The target was a molybdenum cofactor synthesis domain-containing protein from Actinomycetospora.

Target sequence: MENEPLVGGAEELLGRALVVVVDDRVSRGESSDTIGPLVTELLGEAGLVVDGTIVVPGEAVAIRNALNTAVIGGVDLVVTVGGTGVSPRAVTADATAGVLDRPIPGIAEAIRASGLAAGAVDAGLSRGLVGVSGSTLVVNLASSRAAVRDGMATLTPLISHVIAELSGMEES

Starting binder sequence: RRRRRRRRRREEEDKLIEMYKEQAKELEEELESSDDDSDSKRIKLKLRNIMLMLRMLLRQWRRRRRRR

In silico complex, binder last:
């Protein structure tokens, strides 16, 4: 085992998710992914079935391919982790912008504001986006464990509302 | 317009599936010739990504077939 229990029955599923870790060293096999499991755990606690974790380098084509595959593959939520800062290789937001049909800047700002209120050094530097592509909610998070916990805490109350609206079950 | 979008989405899905299958074949050949532990870990990670991507796309393909 398995470090993670299987998610329960379909009757309690809010939806399906994919985790995308953007990390050059992990993608080259030079270090282990320690953040993907955390995101997976938090998504499971929020009622989502996680199809898995994709690790990609900080390259726009790789990130865009992963996001497009998630959208075409029909997940309800894709969460990216990493590549949201200002360095030259931090291109996650740039790749994401090309994939989004409808940005939701309010959620991205809420994530940043929550991080700043919690004292996170990098929260104000995050270029992360949140938006919709097809019927999939796309969320960019910064890569620290604190940023993941805080970002997921901010996002979790909103997930069911966004998924319902995308399915046409709730008027906006 | 709606039929044209679905047609384009299916064509893109087919291209992604073909691309991932080709990449997987090339990586499997590269893994067989790899003598370096670092390269083997990199190759295996890429293969795991591809297999997950294919599984997600094939799930949607199977859903369409059952509805017919």
């Amino acid at each position: 085992m398995e470090n993670e229990p299987l998610v329960g029955g379909a009757e309690e599923l809010l939806g399906r998710a994919l985790v995308v870790v953007v990390d050059d060293r992990v993608s080259r096999g030079e270090s282990s992914d320690t953040i993907g499991p955390l995101v997976t755990e938090l998504l499971g606690e929020a009622g989502l079935v996680v199809d898995g974790t994709i690790v990609v380098p900080g390259e726009a084509v790789a990130i865009r391919n992963a996001l497009n595959t998630a959208v075409i593959g029909g997940v309800d939520l894709v969460v990216t982790v990493g590549g949201t800062g200002v360095s030259p290789r931090a291109v996650t937001a740039d790749a994401t912008a090309g994939v989004l049909d409808r940005p939701i800047p309010g959620i991205a700002e809420a994530i940043r504001a929550s991080g700043l209120a919690a004292g996170a050094v990098d929260a104000g530097l995050s270029r992360g986006l949140v938006g919709v592509s097809g019927s999939t909610l796309v969320v960019n998070l910064a890569s620290s464990r604190a940023a993941v916990r805080d970002g997921m805490a901010t996002l979790t109350p909103l997930i069911s509302h966004v998924i319902a609206e995308l399915s046409g079950m709730e008027e906006s | 317009r709606r039929r044209r979008r679905r047609r384009r989405r299916r064509e893109e899905e087919d291209k992604l599936i073909e691309m991932y299958k080709e990449q997987a074949k090339e990586l499997e050949e590269e893994l067989e010739s790899s003598d370096d532990d670092s390269d083997s870990k990199r190759i295996k990670l890429k293969l795991r990504n591809i297999m997950l991507m294919l599984r997600m796309l094939l799930r949607q393909w199977r859903r369409r077939r059952r509805r017919r």

Every structure and binding outcome described here came from computational prediction, with nothing measured by experiment.

## Round 1

Changing the binder from M to F at position 53 gave a large predicted gain. Both side chains reached from the second helix to target I54, A66 and T69. With the partners unchanged, the rigid aromatic ring probably filled this largely nonpolar patch better than flexible methionine. This design became the parent, the basis for further changes.

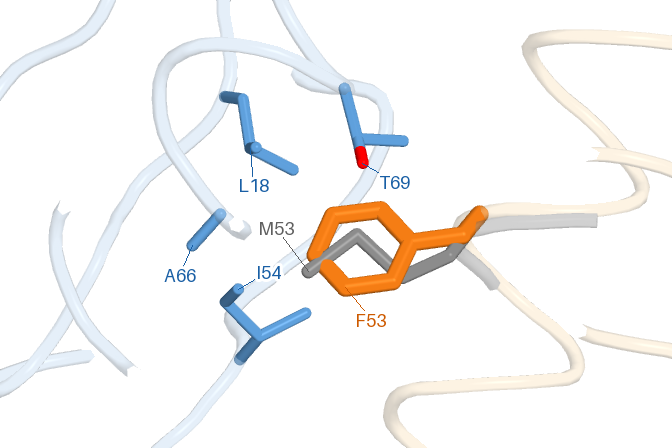
M to F at position 53, with the old side chain gray, the new one orange, and target L18, I54, A66 and T69 blue. Dashes in these pictures mark polar contacts in a single prediction; the discussion ignores those that don't recur across predictions.

## Round 2

K to N at position 41 made little predicted difference, and the parent was kept. Either residue lay against G29 in a target loop, so this second-helix contact apparently needed neither lysine's length nor its charge.

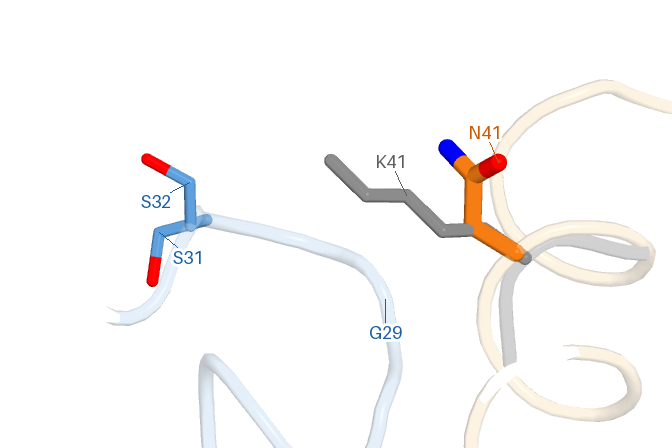
K to N at position 41, with target G29, S31 and S32.

## Round 3

Together, L to N at position 57 and Q to R at position 60 were expected to hurt greatly and were discarded. In the parent's second helix, L57 had rested against target T69 and I72, and Q60 against target G73. The variant could not be placed reliably on the target. A polar asparagine may have suited leucine's nonpolar contact poorly, but the two changes were not separated.

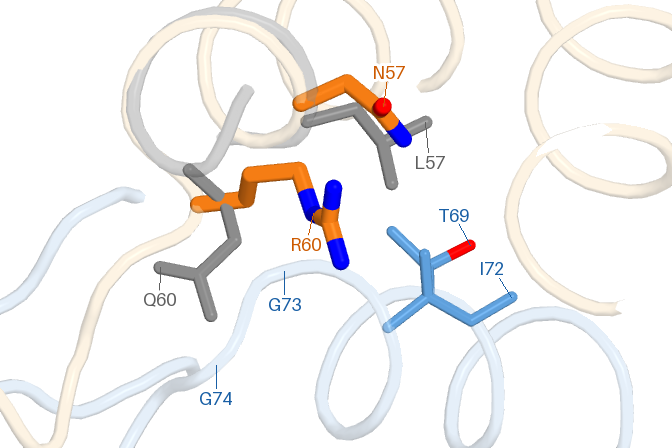
L to N at position 57 and Q to R at position 60, with target T69, I72 and G73.

## Round 4

Combining N to D at position 49 with L to R at position 57 produced a large predicted loss, so the parent stood. Binder D49 kept asparagine's contact with target I54 and its hydrogen bond to the backbone of target V55. Binder R57, however, found no stable partner. The binder's Y20 also left target T69, and its L52 and F53 left target I54. Either new charge could have disturbed the surrounding packing.

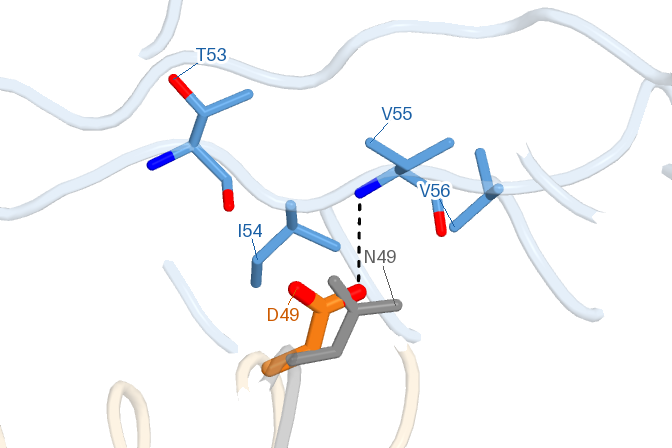
N to D at position 49, with target I54 and V55.

## Round 5

Y to F at position 20 and R to E at position 42 were jointly predicted to be neutral and were not adopted. On the binder's first helix, F20 still touched target T69 but lacked tyrosine's hydrogen bond to it, while binder L57 lost contact with T69. Binder E42 lay against target R28, as arginine had. Neither the hydroxyl nor the sign of the charge appeared decisive.

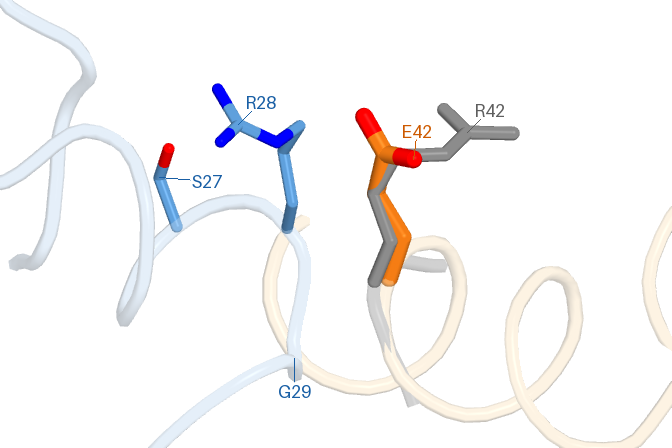
R to E at position 42, with target S27, R28 and G29.

## Round 6

N to E at position 49, made with M to L at position 56, brought a large predicted loss, and both were dropped. Binder E49 still touched target I54 but lost the hydrogen bond to V55. Binder L56 retained target L18 and D51 but not A70. The binder's L16, R48 and R59 also lost interactions with target I72, T53 and R16, respectively. New salt bridges from binder R5 and R9 to target D101, and a hydrogen bond from R9 to target S133, apparently could not compensate.

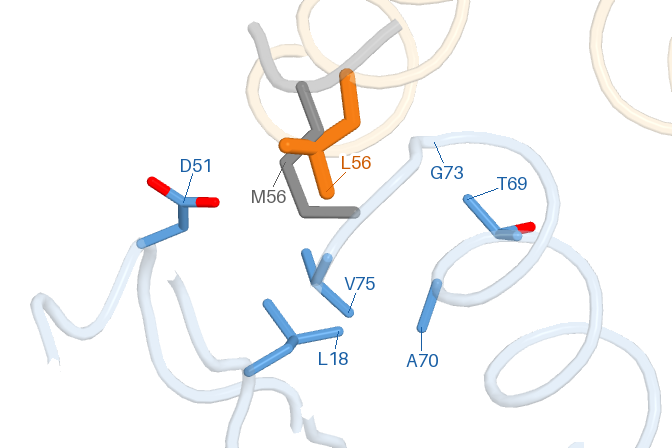
M to L at position 56, with target L18, D51 and A70.

## Round 7

Changing R to W at position 9 was expected neither to help nor to hurt, so the parent remained. On the binder's first helix, arginine had only grazed target V71 and I72, whereas tryptophan settled against both. The contacts did not explain why this added packing brought no benefit.

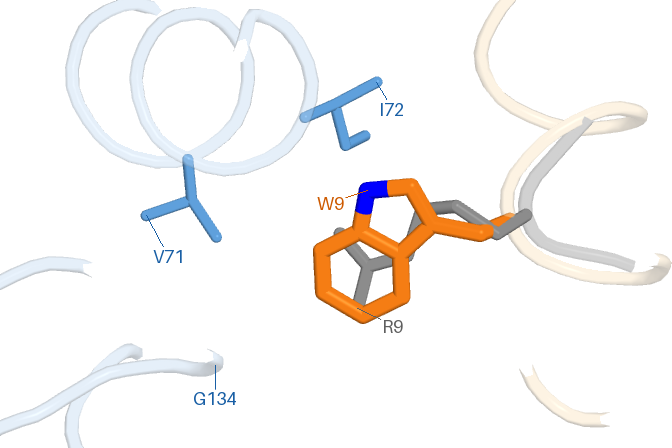
R to W at position 9, with target V71 and I72.

## Round 8

K to R at position 41 left the prediction essentially level and was not kept. Arginine preserved the contact with target G29 and added a hydrogen bond to its backbone. That bond may merely have replaced one with water.

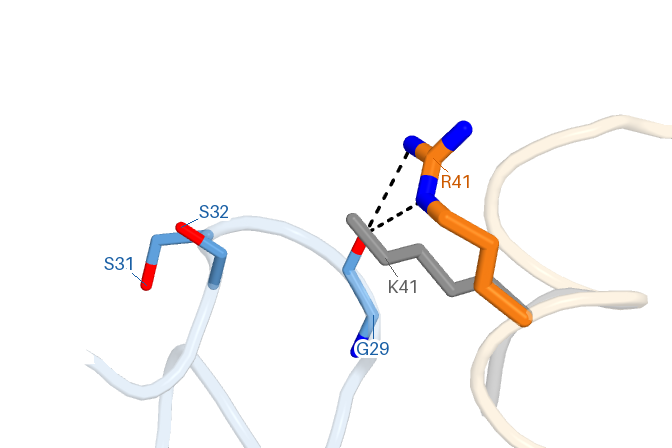
K to R at position 41, with target G29, S31 and S32.

## Round 9

With R to Q at position 9, there was no clear predicted gain or loss, and the parent stayed. Glutamine gave up arginine's faint contact with target V71 and I72. Since neither more nor less contact mattered, this position probably contributed little.

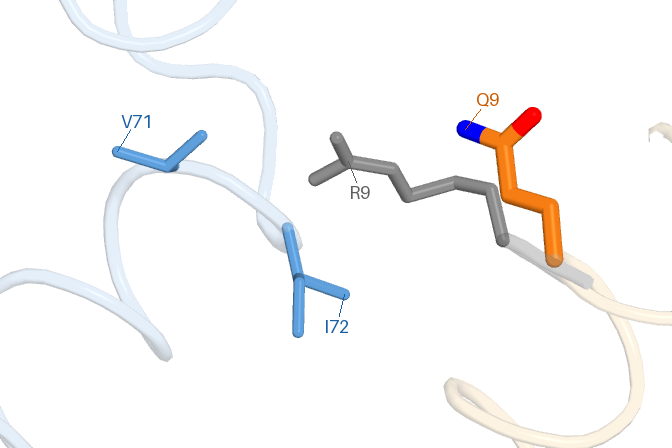
R to Q at position 9, with target V71 and I72.

## Round 10

L to Y at position 57 and R to K at position 59 were together expected to hurt severely and were set aside. Binder Y57 kept target I72 but lost T69. Binder K59 lost arginine's salt bridge to target D51 and its packing against target R16, yet remained near that residue's positive charge. Although binder M56 gained target G73, binder F53 left target I54 and A66, and binder Y20 left T69. Both tyrosine's bulk and the poorer charge balance may have contributed.

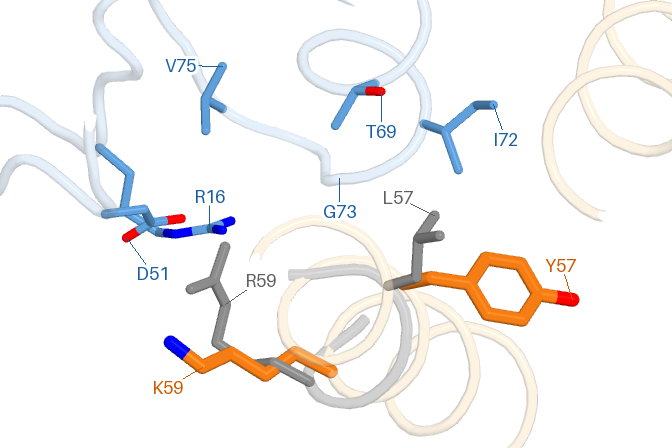
L to Y at position 57 and R to K at position 59, with target R16, D51, T69 and I72.

## Round 11

On its own, L to M at position 57 gave a predicted loss, so leucine stayed. Methionine touched target T69 but no longer I72. Nonpolar character alone seemed insufficient, and leucine's branched shape probably let it span both residues of the target helix.

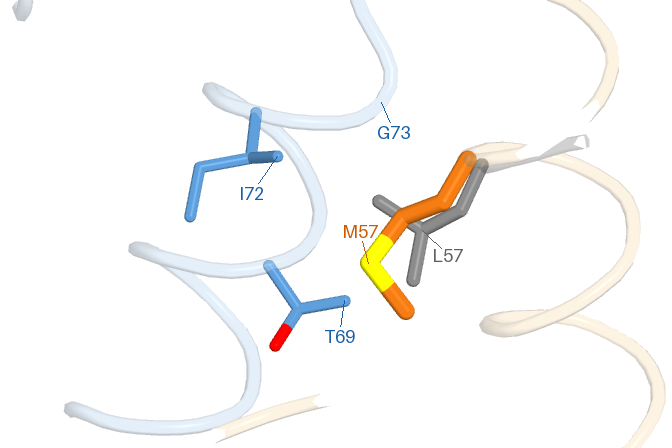
L to M at position 57, with target T69 and I72.

## Round 12

Pairing Y to T at position 20 with K to N at position 41 was expected to hurt, and neither was retained. Binder N41 still met target G29, but the short T20 lost tyrosine's packing and hydrogen bond with target T69. Other binder contacts shifted from target T69, A70 and I72 toward G73 and G74. Because the change at position 41 had been neutral alone, losing the ring at position 20 was the likely cause.

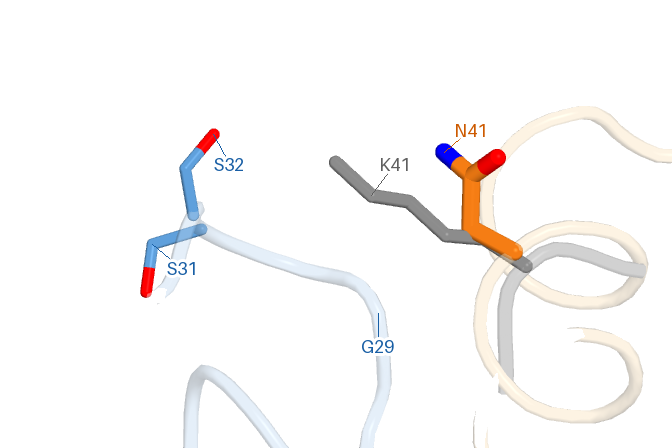
K to N at position 41, with target G29, S31 and S32.

## Round 13

M to K at position 56 and R to G at position 59 led to a large predicted loss, leaving the parent in place. Binder M56 had contacted target L18, D51 and A70, and binder R59 had paired with D51. No dependable binding arrangement emerged for the variant. Placing a charge beside target L18 and removing the salt bridge were both plausible causes, as was glycine's tendency to destabilize helices.

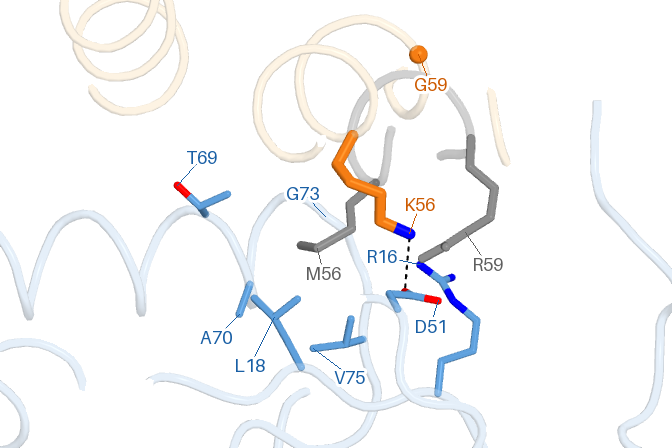
M to K at position 56 and R to G at position 59, with target R16, L18 and D51.

## Round 14

Changing E to D at position 12 and R to M at position 59 yielded a predicted loss and was not pursued. Either acid at binder position 12 only brushed target I72. Binder M59 stayed against target R16 and removed the like-charge pairing, but could not form the salt bridge to target D51. That bridge seemed to outweigh the repulsion, although neither change was tested alone.

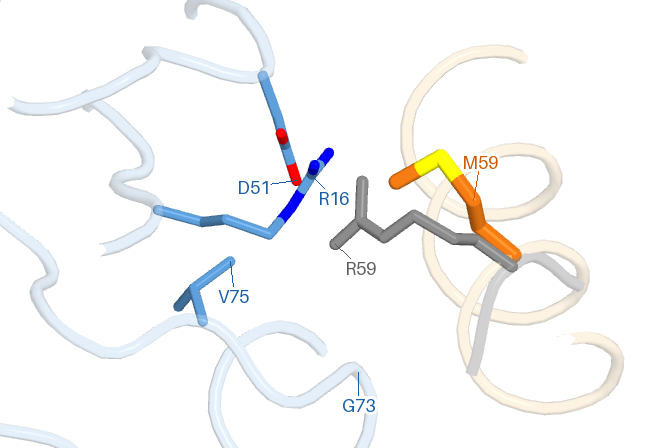
R to M at position 59, with target R16 and D51.

## Round 15

K to R at position 41 with N to R at position 49 was expected to hurt greatly, and the parent was kept. Binder R41 now only skimmed target G29, while R49 retained target I54 and the hydrogen bond to V55. Binder R48 lost its hydrogen bond to the target T53 backbone, and binder L52 left target L18. As R41 alone had been neutral, R49 was probably responsible, perhaps being too bulky beside the target strand.

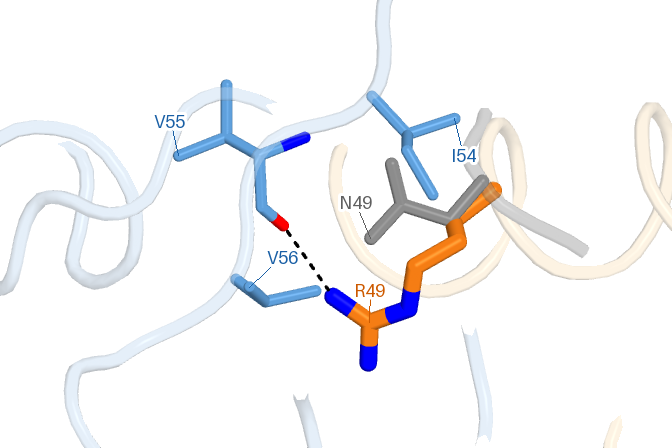
N to R at position 49, with target I54, V55 and V56.

## Round 16

L to V at position 16 and Q to K at position 60 amounted to a predicted loss and were discarded. Binder L16 had sat against target I72, whereas the shorter valine made only glancing contact with T69 and I72. Binder K60 kept target G73 and added a hydrogen bond to the I72 backbone. Weaker first-helix packing may have outweighed that bond.

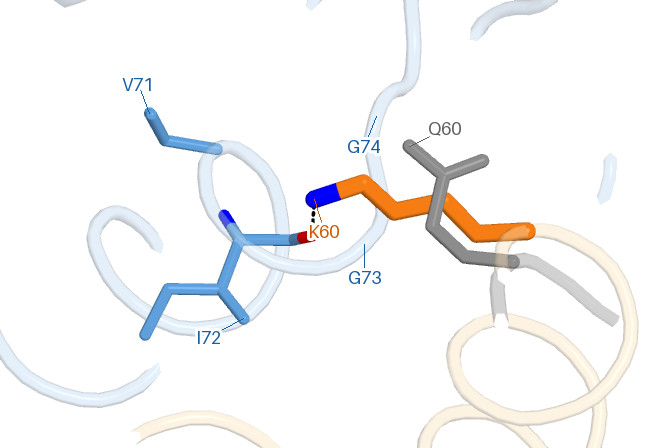
Q to K at position 60, with target I72 and G73.

## Round 17

Q to V at position 23 and S to V at position 38 had little predicted effect and were not carried forward. Binder position 23 had no lasting target contact in either form. Binder S38 had grazed target R28 and G29, and valine sat more firmly against G29, while binder M56 lost target A70. Extra contact with this target loop again seemed to offer little.

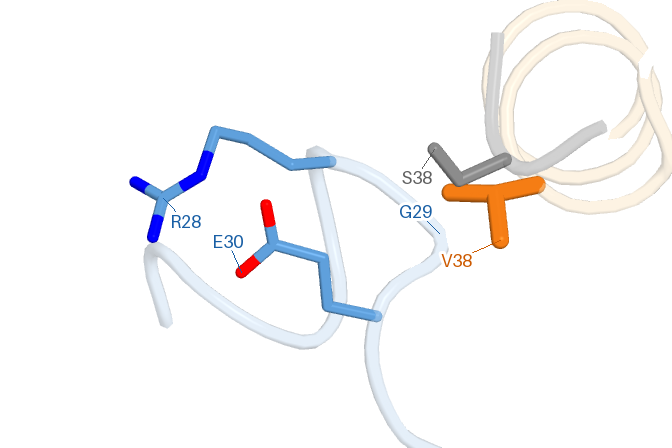
S to V at position 38, with target R28, G29 and E30.

## Round 18

L to I at position 52 and M to I at position 56 were together expected to help, and this design became the parent. Binder I52 kept target G52 and I54 but released L18 and D51. Binder I56 still touched those two and exchanged target A70 for G73 and V75. The branched side chains may have fitted this surface better as a pair, though neither could be credited alone.

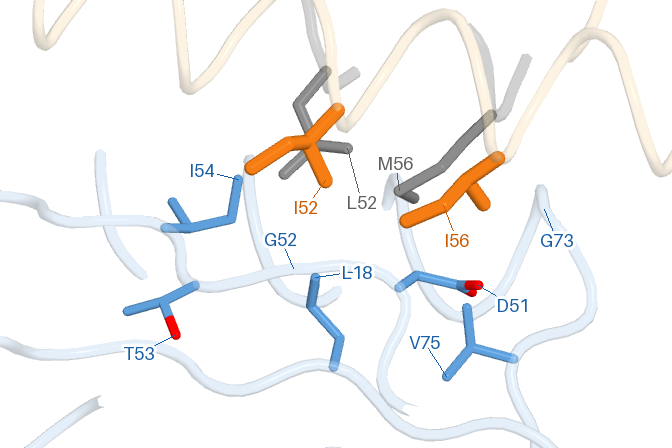
L to I at position 52 and M to I at position 56, with target L18, I54, G73 and V75.

## Round 19

R to Q at position 42 and L to I at position 45 left the prediction about the same, so the parent stood. Binder Q42 met target R28, as arginine had. Binder I45 kept leucine's light contacts with target V26 and S27 and added similar ones with G29 and V55, probably too faint to matter.

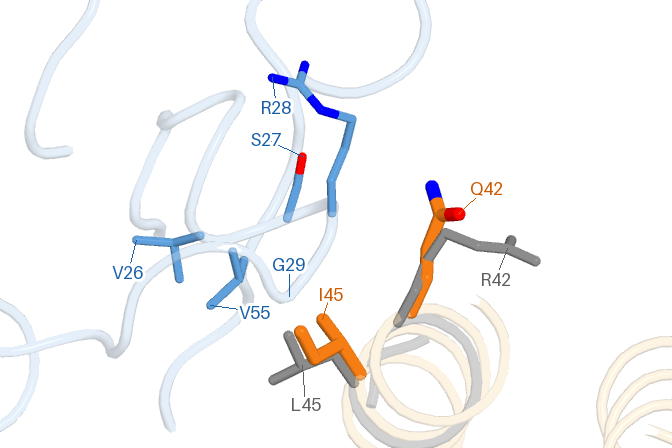
R to Q at position 42 and L to I at position 45, with target V26, S27 and R28.

## The final design

The best design was the parent from round 18, a large predicted gain over the start, with a confidently modelled interface. It carried L to I at position 52, M to F at position 53 and M to I at position 56.

Final binder sequence: RRRRRRRRRREEEDKLIEMYKEQAKELEEELESSDDDSDSKRIKLKLRNIMIFLRILLRQWRRRRRRR

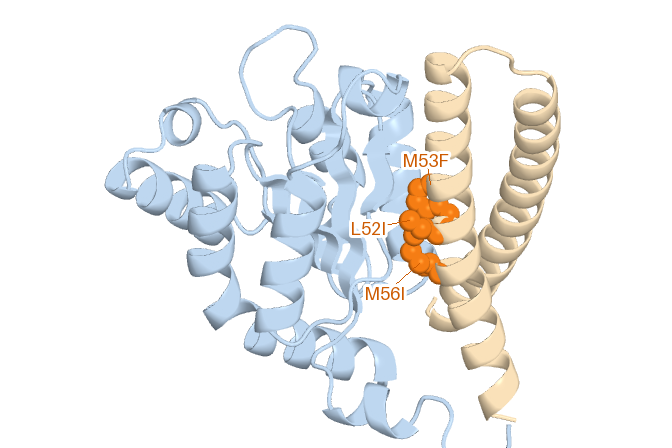
The final complex, with the target pale blue, the binder pale orange and the changed side chains as orange spheres.

The predictions favored a closely fitted nonpolar face on the binder's second helix. Aromatic F53, against target I54, A66 and T69, had the clearest support. Beside it, isoleucines at positions 52 and 56 were favored as a pair, and L57 spanned target T69 and I72. The first helix appeared to need a ring at position 20 and probably leucine at position 16.

Two polar residues flanked this face in the favored designs: the small, neutral N49, hydrogen-bonded to the target V55 backbone, and R59, paired with target D51. The predictions disfavored designs that put a charge at binder position 49 or 56, replaced L57 or R59, or markedly shortened the first-helix side chains at 16 or 20, though most of this evidence came from paired changes. Binder positions 9, 23, 38, 41, 42 and 45 appeared tolerant of change but offered no predicted gain.